The target, a serine/threonine protein kinase or one domain of it, posed a problem of mixed chemistry. Its strands and loops placed nonpolar side chains among charged groups and exposed backbone, so an antibody had to cover greasy surface without stranding polar atoms away from water.

Target sequence: MNAEAGSLPEFDRSGTAALERSGTAARCGPEVVAPEGVEAQTCVMARGKAVWGRVYYRNTTGEELRSVLTLMGPGGRTVELHCAPAAHDEPGTCETPRVPSSGTPGSATAIAEFMGAGPVEEAPLLLRAGSERAPGARG

Starting antibody variable domains: VH: QVQLVQSGAEVKKPGASVKVSCKAFGYSFGYQFTHWVRQAPGQGLEWVGWIFTYNGRTNYAQKFQGRVTMTRDTSISTAYMELSRLRSDDTAVYYCARRGDKNLPKLIWGQGTMVTVSS VL: DIQMTQSPSSVSASVGDRVTIACRASESVLNNFNWYQQRPGKAPQLLIYAATLLNSGVPSRFSGSGSGTDFTLTINSLQPEDFATYYCQQTLITPWTFGGGTKLEIK

Folding the sequences together gives this model.
């Protein structure tokens, strides 16, 4: 996450803007908004020979949520992280562990999924945000 | 809630192939990994690989490279695992598993498919 | 690959006993960790996921604890149906890996 809120990475599909700030490249999907009060944008991050998933989120539901961030890394290795987005209006992030890159960062994908509050056994999916651009997402 | 229903038991001879299906019921469409795991009689559990059912990408455990093929048919919400050049030590129960639509960290398992390889 | 080492490989116990089963990961798996019960002749059944959460329908005498590399399944006041084999599993990174199992037998 950037040190300044107004300077959060603006990502493009080529990753050019991300190289300007830290030597870290990012490829991000669209921001997704759920009416329950969750917003998220999921990215694949790369630096050197490491790649990892990152989700930027905002949780205004009033309750701590549970989420899963999955990275499908180069070479087919997947990494899954469980996160607990705090109930703050402020932006937050969650990242998978870094994995070695055996190819270009562009072959990796990441997906973040956010469950609603309430009993864990009944928690519905509120939001899914992927790192790939969906060409004509289903509604 | 997600339910995974697998195809029935199979008896095969060495050298043959088997294709096991795993159909998902009662869920909304989305990004999904379907994993396959097997258990030989009296043995522990062994991961075979996964297919990302949205786009068909696969990853296989090294032990199965060259003998396993995973596919899916999104129109019927079904994943497949085909194992070729069967040997007697491929006798096992084969399971599919994935996350459900509720309680995302929890895995949902199919009932298992017994594959017996004997002469 | 992450190695999962289960101990003990077997344990004898009586109905009413408390039993503890351990599983150690060769590197941190955070809380991406499951316990399974397998009764003879049956498919494995999920007991605990996310290291500590009971699956629906699992009796409260089962509990899971730990995070990172060291995990414990505790069964309080054993019942006849608890005599089974127990497996641990990490789900942090593929390939998924499982412990070798702990067979719980009647003393």

All structures and effects described here were predicted by computer, not measured. Residues marked HC or LC belong to the antibody's heavy or light chain, and all others to the target; numbering is sequential along each chain. Each mutant was built on and compared with the baseline, the best design up to that point.

## Mutant 1

Combining HC asparagine 103 to aspartate, HC proline 105 to alanine and LC leucine 92 to arginine gave a large predicted loss. Originally, HC Asn103 lay against Val120 and Glu121, HC Pro105 against His82, and LC Leu92 against Val79. The mutant could not be placed reliably. Charge repulsion near Glu121 and a charge beside nonpolar Val79 were plausible causes, but neither was isolated.

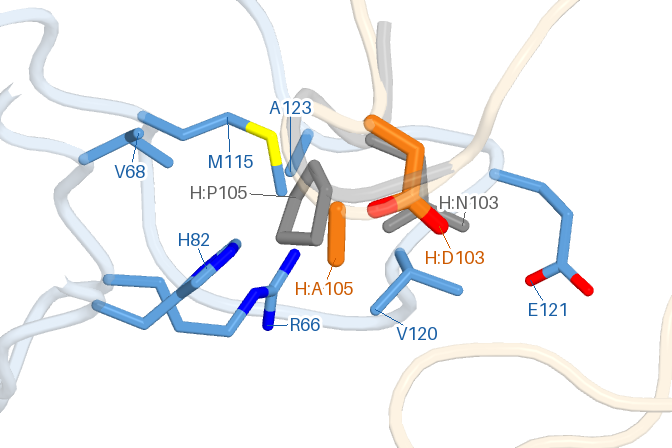
HC asparagine 103 to aspartate and proline 105 to alanine near His82, Val120 and Glu121, with old side chains gray, new ones orange and target residues blue. Dashes in these pictures mark polar contacts in a single prediction; the description keeps to bonds found in a majority of the models.

## Mutant 2

HC asparagine 59 to serine, LC asparagine 55 to leucine and LC serine 56 to arginine made a poorer predicted binder. The hydrogen bond from HC position 59 moved from the backbone of Gly75 to that of Gly76, while LC Arg56 gained a salt bridge with Glu122. These contacts did not explain the loss.

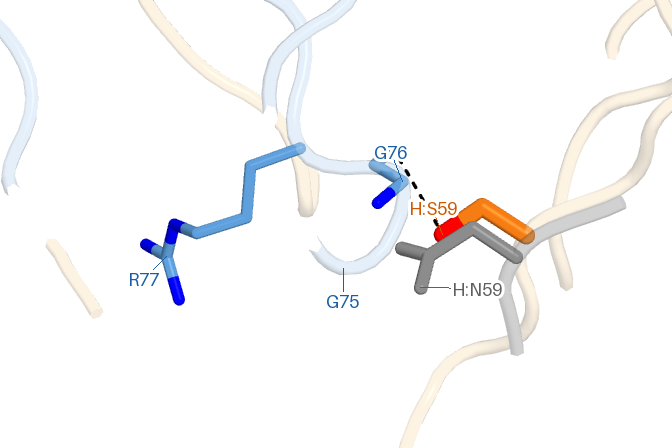
HC asparagine 59 to serine beside Gly75, Gly76 and Arg77.

## Mutant 3

Together, HC tyrosine 31 to phenylalanine, arginine 57 to threonine and asparagine 59 to aspartate were predicted to diminish binding sharply. In the baseline, HC Tyr31 rested on Ile111 and Arg128, HC Arg57 grazed Met72, and HC Asn59 bonded to the Gly75 backbone. With no trustworthy model of the new complex, the cause stayed unclear. The starting design remained the baseline.

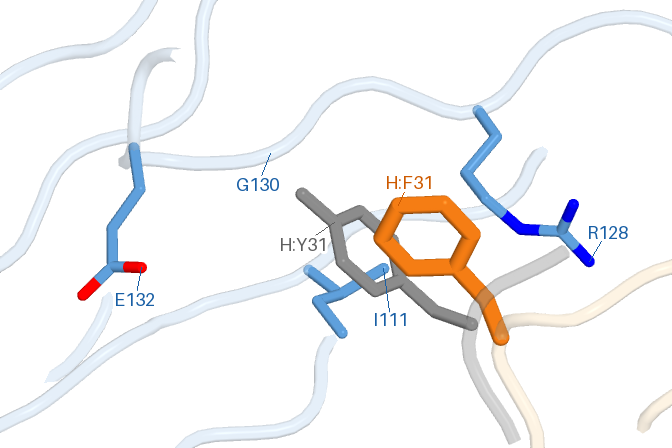
HC tyrosine 31 to phenylalanine near Ile111 and Arg128.

## Mutant 4

A predicted gain followed HC asparagine 55 to aspartate, LC leucine 30 to tyrosine and LC leucine 92 to phenylalanine. LC Tyr30 covered Leu81 and Pro97, where leucine had only brushed Leu81. LC Phe92 kept the Val79 contact and the backbone hydrogen bond with Glu80, and also reached Pro97. Broad aromatic rings probably suited this nonpolar patch, although HC Arg57 also gained bonds to Thr109 and Glu132. HC Asp55 made no consistent contact. All three replacements were carried forward.

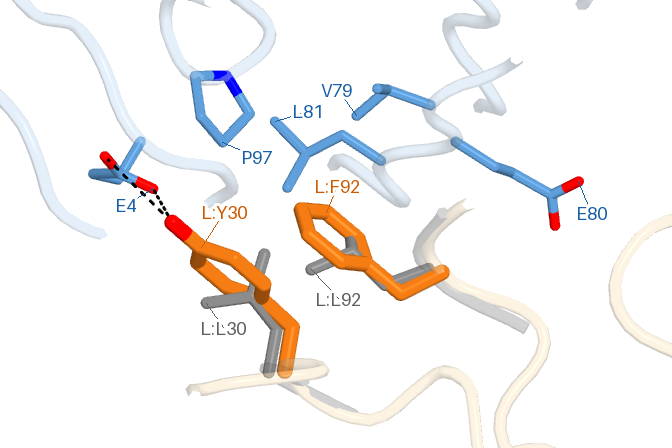
LC leucine 92 to phenylalanine and leucine 30 to tyrosine around Val79, Leu81 and Pro97.

## Mutant 5

Changing LC tyrosine 49 to alanine produced a predicted loss. This framework tyrosine had hydrogen-bonded to Glu121, which alanine could not do, and HC Asn103 lost its own bond to that glutamate. The result suggested that polar partners for Glu121 mattered, even from outside the binding loops.

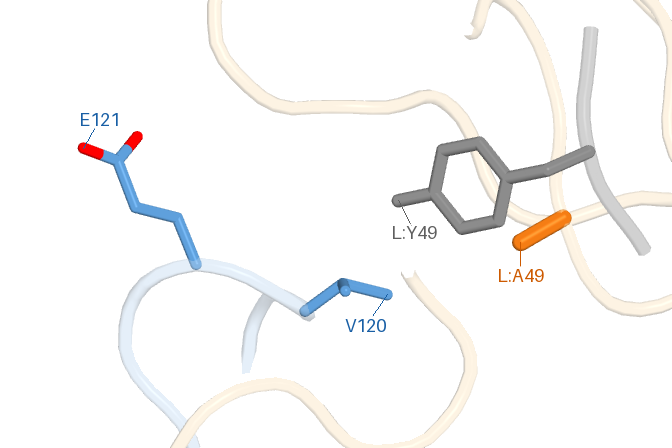
LC tyrosine 49 to alanine beside Val120 and Glu121.

## Mutant 6

LC asparagine 31 to aspartate was predicted to boost binding. The asparagine had scarcely reached His82, whereas the aspartate lay against it and formed a hydrogen bond. LC Asn32 gained a bond to His82 too. A carboxylate accepts hydrogen bonds more strongly than an amide, which may explain the preference. This mutant became the baseline.

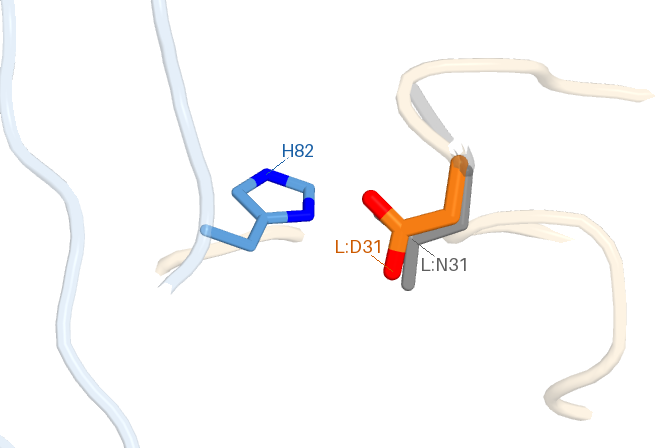
LC asparagine 31 to aspartate next to His82.

## Mutant 7

HC tyrosine 54 to arginine, HC proline 105 to leucine and LC leucine 54 to valine yielded a better predicted binder. HC position 54 traded contact with Pro135 for a salt bridge with Glu132. HC Leu105 touched His82 and Met115 as proline had, and LC position 54 stayed peripheral. The new charge pair offered the most visible explanation, but was not tested alone. All three replacements were kept.

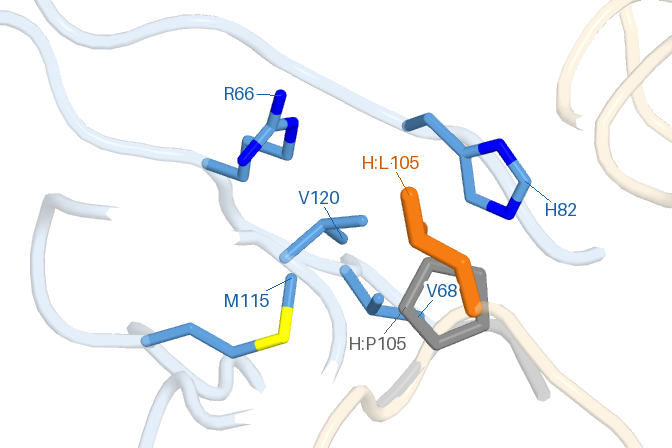
HC proline 105 to leucine near His82 and Met115.

## Mutant 8

HC tyrosine 31 to leucine left predicted binding about the same. Leucine retained contact with Arg128 but not Ile111, suggesting that the ring's extra coverage contributed little. The baseline kept its tyrosine.

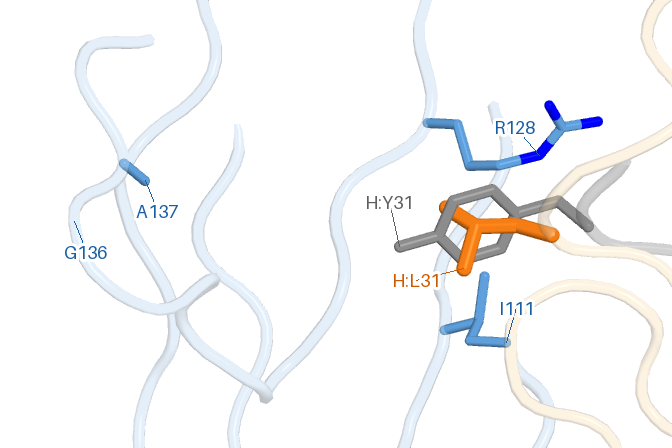
HC tyrosine 31 to leucine alongside Ile111 and Arg128.

## Mutant 9

Neither a predicted gain nor a loss came from HC tyrosine 31 to glutamate. Glutamate also leaned on Arg128 and gave up Ile111, and no salt bridge appeared despite the opposite charges. The position seemed tolerant of quite different chemistry, and the replacement was not adopted.

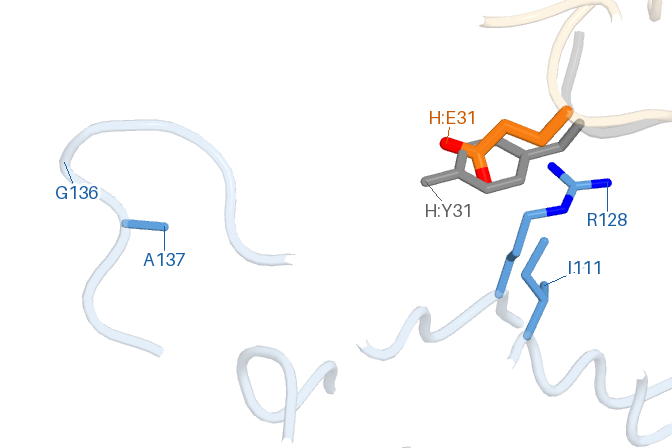
HC tyrosine 31 to glutamate near Ile111 and Arg128.

## Mutant 10

With HC asparagine 59 to threonine, HC asparagine 103 to leucine and LC isoleucine 93 to tyrosine, the antibody became a far poorer predicted binder. HC Asn103 had nestled against Val120 and Glu121 and shared a backbone hydrogen bond with Ala123; leucine merely skimmed Val120. HC Thr59 bonded to the Gly76 backbone, and LC Tyr93 touched Arg77 as well as Val79. Losing hold of the loop around Glu121 was a plausible cause, though the other replacements could have contributed.

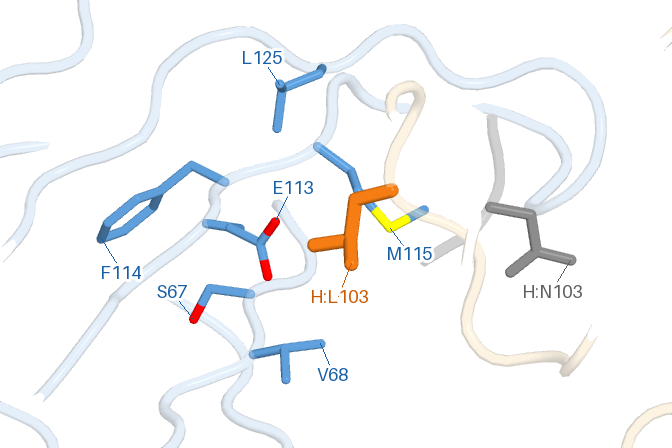
HC asparagine 103 to leucine, with the old binder overlaid on the new pose, near Val68, Glu113 and Met115.

## Mutant 11

Predicted binding was essentially unchanged by HC asparagine 59 to arginine. Arginine stayed against Gly76 but lacked the bond to Gly75, while HC Trp50 switched its hydrogen bond from Gly76 to Thr78. The Gly75 bond appeared dispensable, and the baseline stood.

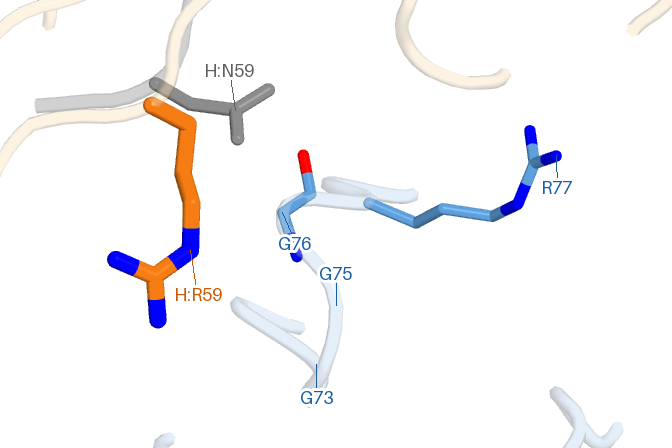
HC asparagine 59 to arginine beside Gly75, Gly76 and Arg77.

## Mutant 12

HC asparagine 103 to tyrosine was predicted to diminish binding. Tyrosine still contacted Val120 and Glu121 and bonded to the latter's backbone, but the backbone pairing with Ala123 disappeared, and HC Leu105 lost touch with Met115. The bulky ring may have disturbed how this antibody loop sat.

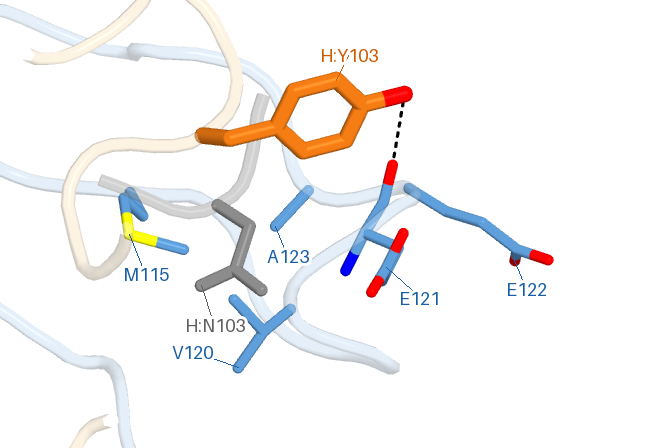
HC asparagine 103 to tyrosine among Val120, Glu121 and Ala123.

## Mutant 13

HC arginine 57 to lysine, HC asparagine 103 to threonine and LC phenylalanine 92 to leucine brought a predicted loss. Lysine preserved the charge but not arginine's bonds to Thr109 and Glu132. HC Thr103 lacked the Ala123 pairing, and LC Leu92 touched Leu81 instead of Pro97. Any of these differences could have mattered.

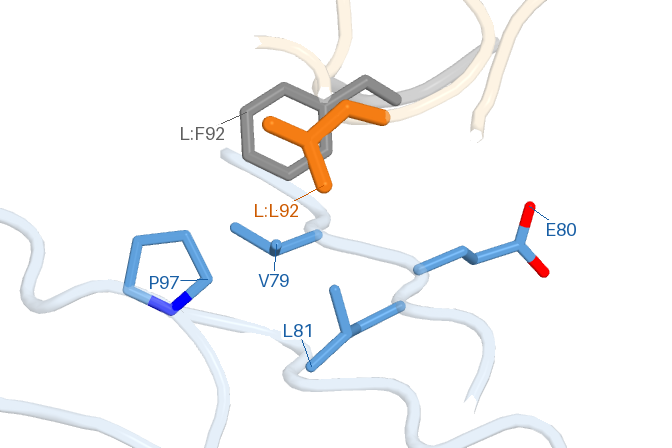
LC phenylalanine 92 to leucine near Val79, Leu81 and Pro97.

## Mutant 14

Changing HC asparagine 59 to leucine made no appreciable difference to predicted binding. Like arginine, leucine rested on Gly76 without bonding to Gly75, again implying that this hydrogen bond was optional. Asparagine was retained.

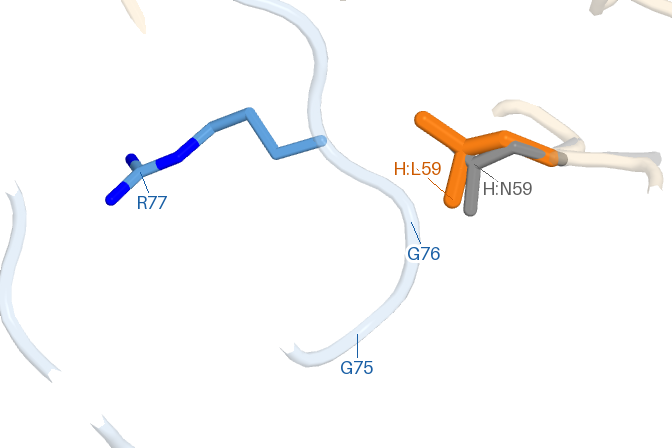
HC asparagine 59 to leucine next to Gly75 and Gly76.

## Mutant 15

HC tyrosine 31 to threonine, HC asparagine 59 to aspartate and LC tyrosine 30 to leucine left the prediction roughly level. HC Thr31 hydrogen-bonded to Arg128, HC Asp59 remained against Gly76, and LC Leu30 lost Pro97 and most contact with Leu81. Either opposing effects cancelled or the LC ring mattered little. None was carried forward.

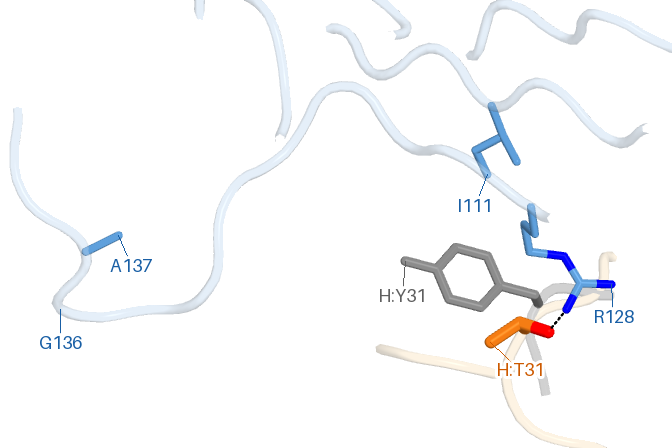
HC tyrosine 31 to threonine beside Ile111 and Arg128.

## What the predictions favored

Mutant 7, which included the replacements of mutants 4 and 6, was the best design overall. It was a far better predicted binder than the start, with a confidently modelled interface.

Its sequences: VH: QVQLVQSGAEVKKPGASVKVSCKAFGYSFGYQFTHWVRQAPGQGLEWVGWIFTRDGRTNYAQKFQGRVTMTRDTSISTAYMELSRLRSDDTAVYYCARRGDKNLLKLIWGQGTMVTVSS VL: DIQMTQSPSSVSASVGDRVTIACRASESVYDNFNWYQQRPGKAPQLLIYAATLVNSGVPSRFSGSGSGTDFTLTINSLQPEDFATYYCQQTFITPWTFGGGTKLEIK

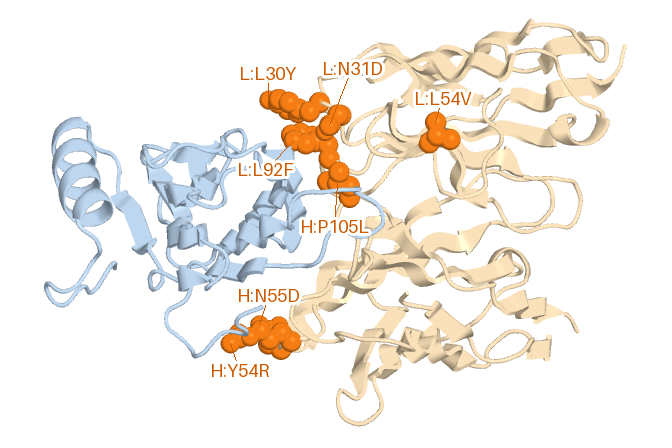
The whole final complex, with the target pale blue, the antibody pale orange and side chains that differ from the start as orange spheres.

The favored models covered the target's strands with aromatic and aliphatic side chains: HC Phe33, HC Trp50 and HC Phe52 around Met72, and HC Leu104 and HC Leu105 on Met115. LC Phe92 and LC Thr94 paired with the backbone at Glu80 and Thr78, while HC Arg99 bridged Glu80 and Glu113. Most of this core was never varied, so its importance was inferred from contacts.

Single replacements gave the clearest preferences: aspartate at LC 31 facing His82, tyrosine at LC 49 facing Glu121, and compact, polar asparagine at HC 103. Grouped replacements pointed less directly to aromatic coverage of Pro97 from LC 92, possibly aided by LC 30, and to arginines at HC 54 and HC 57 facing Glu132. HC 31 and HC 59 tolerated varied side chains without benefit. The predictions argued against trimming LC Tyr49 or replacing HC Asn103, since every mutant that did so fared worse.